The target was a UPF0033 domain-containing protein from Cyanobacteriota.

Target sequence: MSQATERILLDLRGTPCPINFVRTKLKLSQMGPGQVLEVWLDEGEPVEQVPHSLELEGYTEQSLQSLQEESAYCLTITVPAQAPQRA

Starting minibinder sequence: SLIDMLRQFAPGHAFIRRMLRIAEDVRGLSDREIAREIVRRARRRGEGRQARMLVQFLLEQMQ

Every structure and verdict on binding here came from prediction, and none was measured.

The first mutant changed the binder's glutamine 8 to glutamate and histidine 13 to asparagine, and it outperformed the starting design in silico. Glu8, on helix 1, kept a backbone hydrogen bond to target Lys25, now lay against that residue and formed a salt bridge with it. It also gained a salt bridge and a backbone hydrogen bond with target Arg86. Loop residue Asn13 retained target Phe21 but released Pro18, which binder Gln50 picked up. Neither replacement could take sole credit, and both entered the current lead.

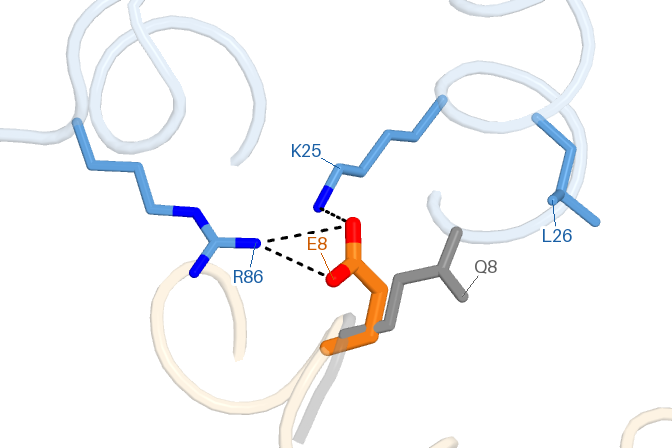
Glutamine 8 to glutamate, with the old side chain gray, the new one orange, and target Lys25, Leu26 and Arg86 blue. Here and below, any dashes link polar atoms that lie close in one sampled model; only those that persist from model to model count as bonds in the text.

Changing methionine 53 to serine left the calculated standing about the same. On helix 4, methionine had rested against target Pro16, whereas serine only grazed Ile19, suggesting that the Pro16 contact contributed little. The current lead kept methionine.

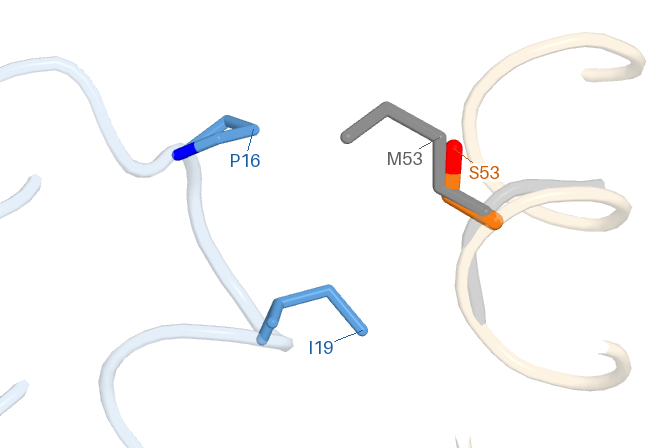
Methionine 53 to serine, beside target Pro16 and Ile19.

A mutant combining isoleucine 16 to alanine with phenylalanine 57 to tyrosine was strongly disfavored by the calculation. Ile16, on helix 2, had covered target Pro18 and Phe21, while Phe57, on helix 4, had met target Ile19, Val22, Arg23 and Leu26. The mutant could not be placed reliably on the target. Shrinking one hydrophobic side chain or adding a hydroxyl to the other might have been responsible.

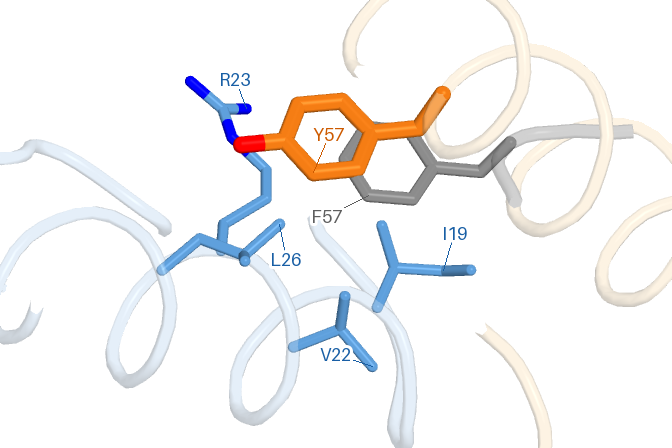
Phenylalanine 57 to tyrosine, with target Ile19, Val22, Arg23 and Leu26.

The replacement of glutamine 50 to arginine was favored by the calculation and joined the current lead. This helix 4 residue preserved its hydrogen bond to the backbone of target Cys17 and its contact with Pro18, adding packing against Cys17 and a salt bridge to Glu45. A long, positive side chain seemed well suited to a target loop with an acidic residue nearby.

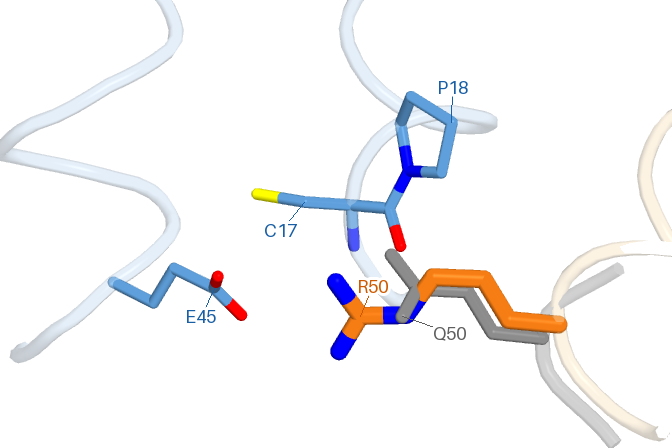
Glutamine 50 to arginine, near target Cys17, Pro18 and Glu45.

With phenylalanine 9 changed to aspartate, the binder underperformed by a wide margin in silico. The ring on helix 1 had nestled among target Phe21, Val22, Lys25 and Leu26. Aspartate kept only the Val22 packing, and several helix 4 contacts also disappeared. A new salt bridge to target Lys25 apparently could not repay the lost hydrophobic coverage.

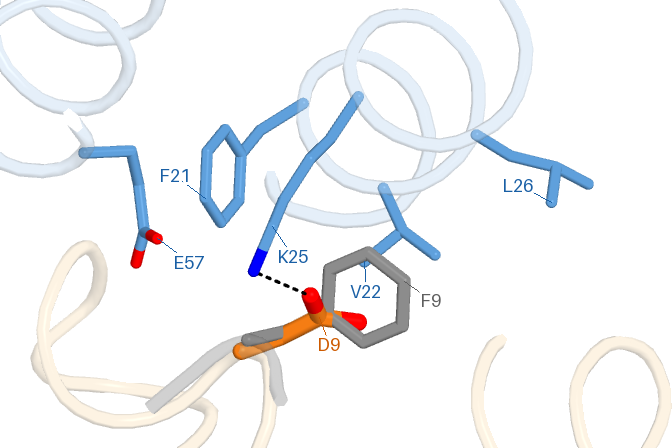
Phenylalanine 9 to aspartate, among target Phe21, Val22, Lys25 and Leu26.

Switching arginine 50 to lysine gave a mutant roughly level with the current lead in silico, so arginine stayed. Lysine still leaned on target Pro18 but lacked the Cys17 hydrogen bond and the Glu45 salt bridge. Length and positive charge may therefore have mattered more than either particular bond.

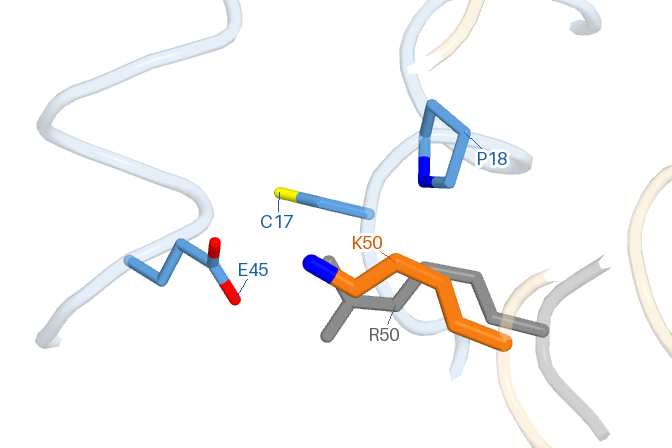
Arginine 50 to lysine, beside target Cys17, Pro18 and Glu45.

Arginine 50 to asparagine was heavily disfavored by the calculation. The short, neutral amide merely brushed target Cys17 and gave up Pro18 and Glu45, consistent with a need for reach and charge.

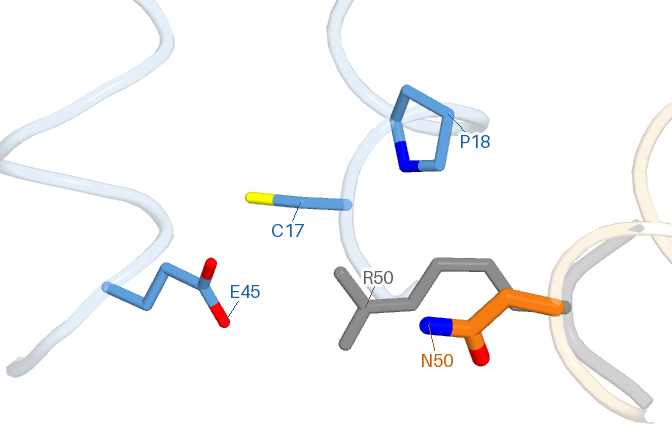
Arginine 50 to asparagine, with target Cys17, Pro18 and Glu45.

Together, proline 11 to lysine and asparagine 13 to phenylalanine underperformed in silico. Position 11, on helix 1, only skimmed target Leu56 and Glu57 with either side chain. Phe13 spread beyond target Phe21 to Cys17, Pro18 and Gln49, while binder Arg50 lost its packing against Pro18. The ring may have competed with arginine for that surface, although an effect of removing the proline could not be excluded.

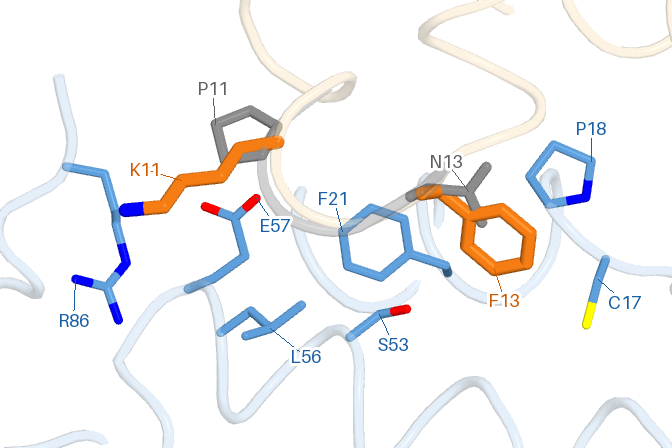
Asparagine 13 to phenylalanine and proline 11 to lysine, with target Cys17, Pro18, Phe21, Leu56 and Glu57.

The mutant taking phenylalanine 9 to methionine underperformed greatly in silico. Methionine held on to target Val22, Lys25 and Leu26 but missed Phe21. Elsewhere, binder Arg50 lost its salt bridge to target Glu45, and binder Phe57 parted from target Ile19. Since aspartate had also missed Phe21, contact between the two aromatic rings looked important, and hydrophobicity alone seemed insufficient.

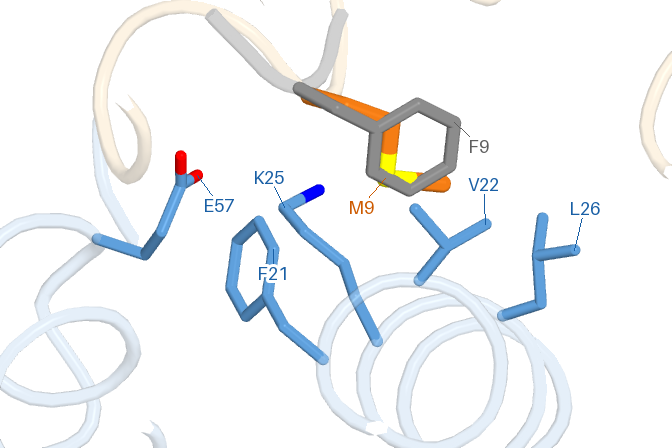
Phenylalanine 9 to methionine, among target Phe21, Val22, Lys25 and Leu26.

Pairing glutamate 8 to glutamine with arginine 50 to serine was sharply disfavored by the calculation. Gln8 retained only its backbone hydrogen bond to target Lys25, and Ser50 made no lasting contact with the target. The salt bridges to target Lys25 and Glu45 vanished together, so the cost could not be divided between the replacements.

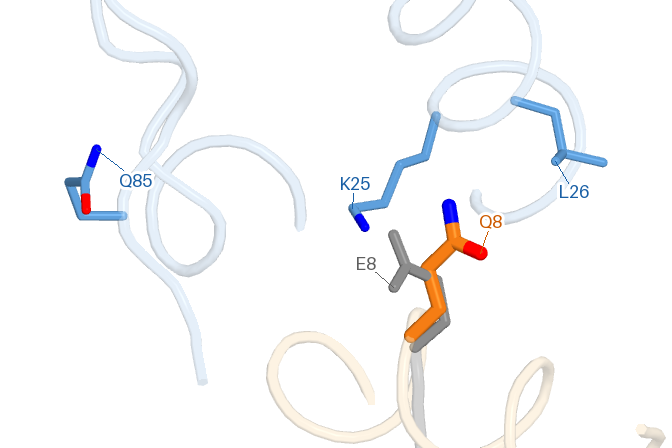
Glutamate 8 to glutamine, near target Lys25, Leu26 and Gln85.

Arginine 50 to leucine underperformed the current lead in silico. Leucine settled against target Pro16, Pro18 and Ile19 but could not reproduce arginine's polar interactions. Binder Gly12 also lost its backbone hydrogen bonds to target Ser53 and Glu57. The new nonpolar packing appeared to be a poor trade for these losses.

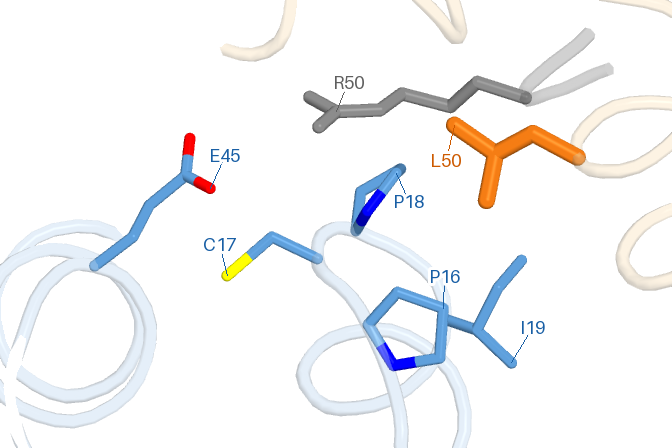
Arginine 50 to leucine, with target Pro16, Cys17, Pro18, Ile19 and Glu45.

A charge reversal, glutamate 8 to lysine, was disfavored by the calculation. The backbone hydrogen bond to target Lys25 survived, but the packing and salt bridge did not. Because this replacement came alone, it gave more direct support for an acidic side chain opposite that lysine.

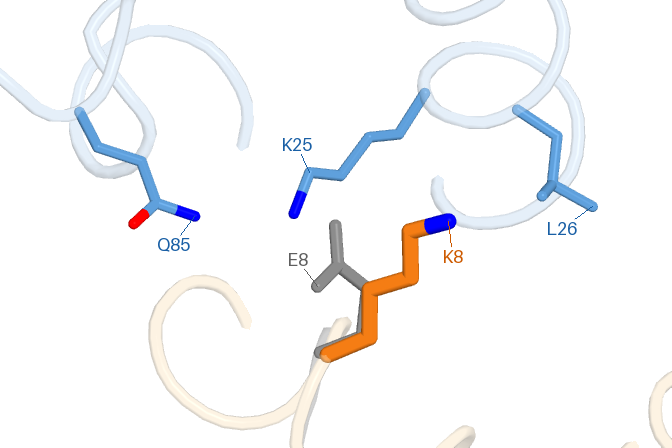
Glutamate 8 to lysine, beside target Lys25, Leu26 and Gln85.

Changing glycine 12 to leucine made the binder underperform severely in silico. Glycine, on helix 1, had formed backbone hydrogen bonds with target Ser53 and Glu57. Leucine exchanged these for side-chain contact with Phe21 and Glu57, and binder Asn13 and Ile16 both came away from target Phe21. The added bulk probably prevented the close approach that glycine allowed.

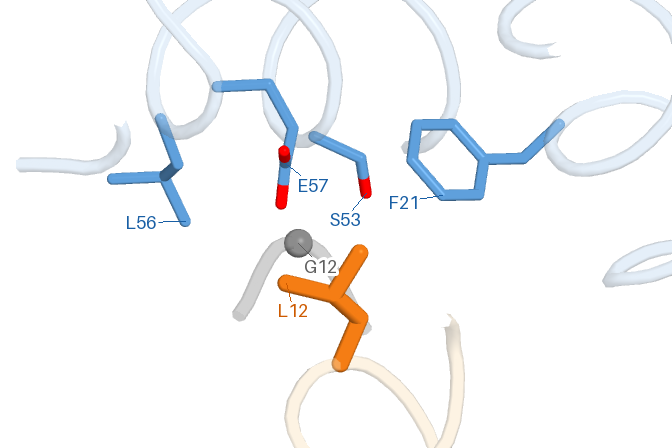
Glycine 12 to leucine, with target Phe21, Ser53, Leu56 and Glu57.

Glycine 12 to glutamate was strongly disfavored by the calculation. The same hydrogen bonds disappeared, the new carboxylate sat near the like charge of target Glu57, and binder Glu8 lost its salt bridge to target Lys25. Repulsion may have contributed, but the result with neutral leucine pointed to lack of room as the shared problem.

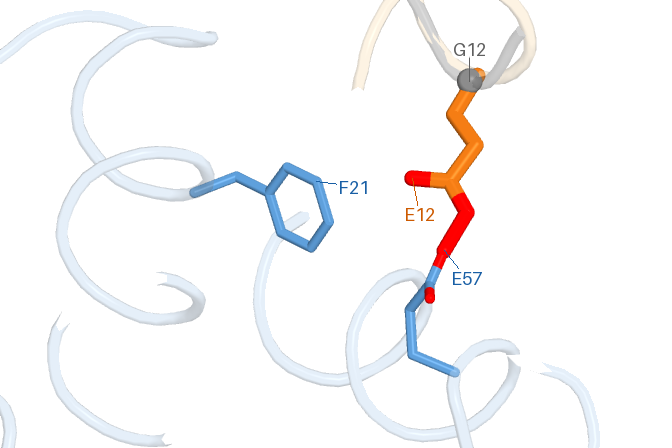
Glycine 12 to glutamate near target Phe21 and Glu57, with the old binder overlaid on the new pose.

The mutant carrying leucine 54 to phenylalanine outperformed the current lead in silico and took its place. On helix 4, leucine had touched target Ile19, whereas the ring lay against Pro18 and Val22. Binder Phe57 and Gln61 lost contact with target Leu26, but the larger side chain plausibly fitted this hydrophobic patch well enough to compensate.

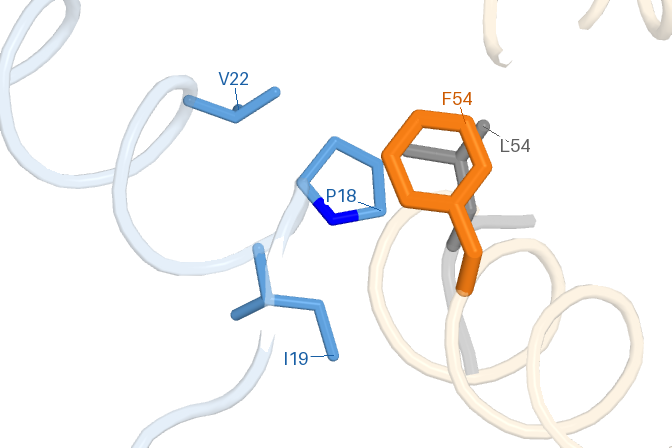
Leucine 54 to phenylalanine, beside target Pro18, Ile19 and Val22.

Glycine 12 to lysine, combined with phenylalanine 57 to threonine, underperformed by a large margin in silico. Lys12 formed a salt bridge to target Glu57 in place of glycine's backbone hydrogen bonds. Thr57 kept target Arg23 but no longer reached Ile19 or Val22. The binder shifted on the target, and its Glu8 lost the backbone hydrogen bonds to target Lys25 and Arg86. Crowding at position 12, reduced coverage at 57, or both could have explained the result.

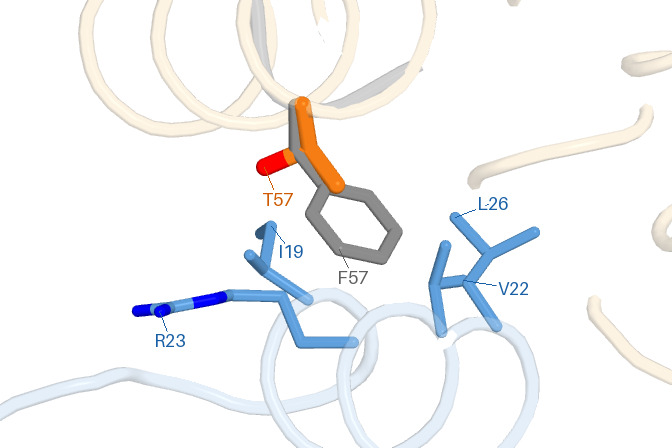
Phenylalanine 57 to threonine near target Ile19, Val22, Arg23 and Leu26, with the old binder overlaid on the new pose.

Arginine 50 to threonine was disfavored by the calculation. In the current lead, arginine rested on target Pro18 and paired with Glu45, whereas threonine made only glancing contact with Cys17 and Pro18. Again, a short, neutral side chain seemed unable to stand in for a long, positive one.

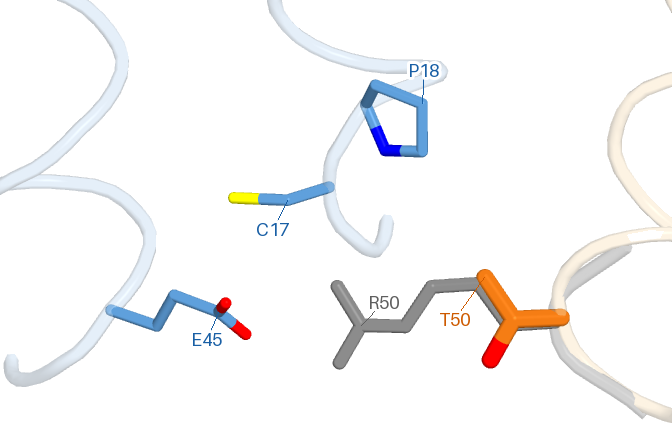
Arginine 50 to threonine, with target Cys17, Pro18 and Glu45.

The best design overall carried glutamine 8 to glutamate, histidine 13 to asparagine, glutamine 50 to arginine and leucine 54 to phenylalanine. It far outperformed the starting design in silico, and its interface was predicted with confidence.

Final sequence: SLIDMLREFAPGNAFIRRMLRIAEDVRGLSDREIAREIVRRARRRGEGRRARMFVQFLLEQMQ

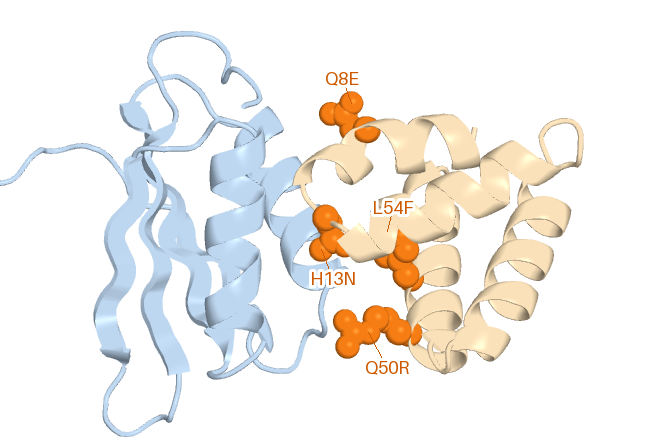
The final complex, with the target pale blue, the binder pale orange and the side chains that differ from the start as orange spheres.

Taken together, the predictions favored a binder that covered the target surface from Pro18 to Leu26 with aromatic rings at its own positions 9, 54 and 57, supported by Phe15 and Ile16. The evidence was most direct for phenylalanine at 9 and 54, since 16 and 57 were changed only alongside other replacements and 15 was never varied. Around this core, the calculation preferred glutamate at 8 facing target Lys25, glycine at 12 beside target Ser53 and Glu57, and arginine or lysine at 50 near target Pro18 and Glu45. Asparagine at 13 was favored only as part of a pair, and position 53 tolerated serine.

The predictions argued against adding a side chain at 12, removing the ring at 9, placing a positive charge at 8, or using a shorter, neutral residue at 50. A new salt bridge did not rescue mutants that gave up the aromatic packing or the backbone hydrogen bonds of binder Gly12.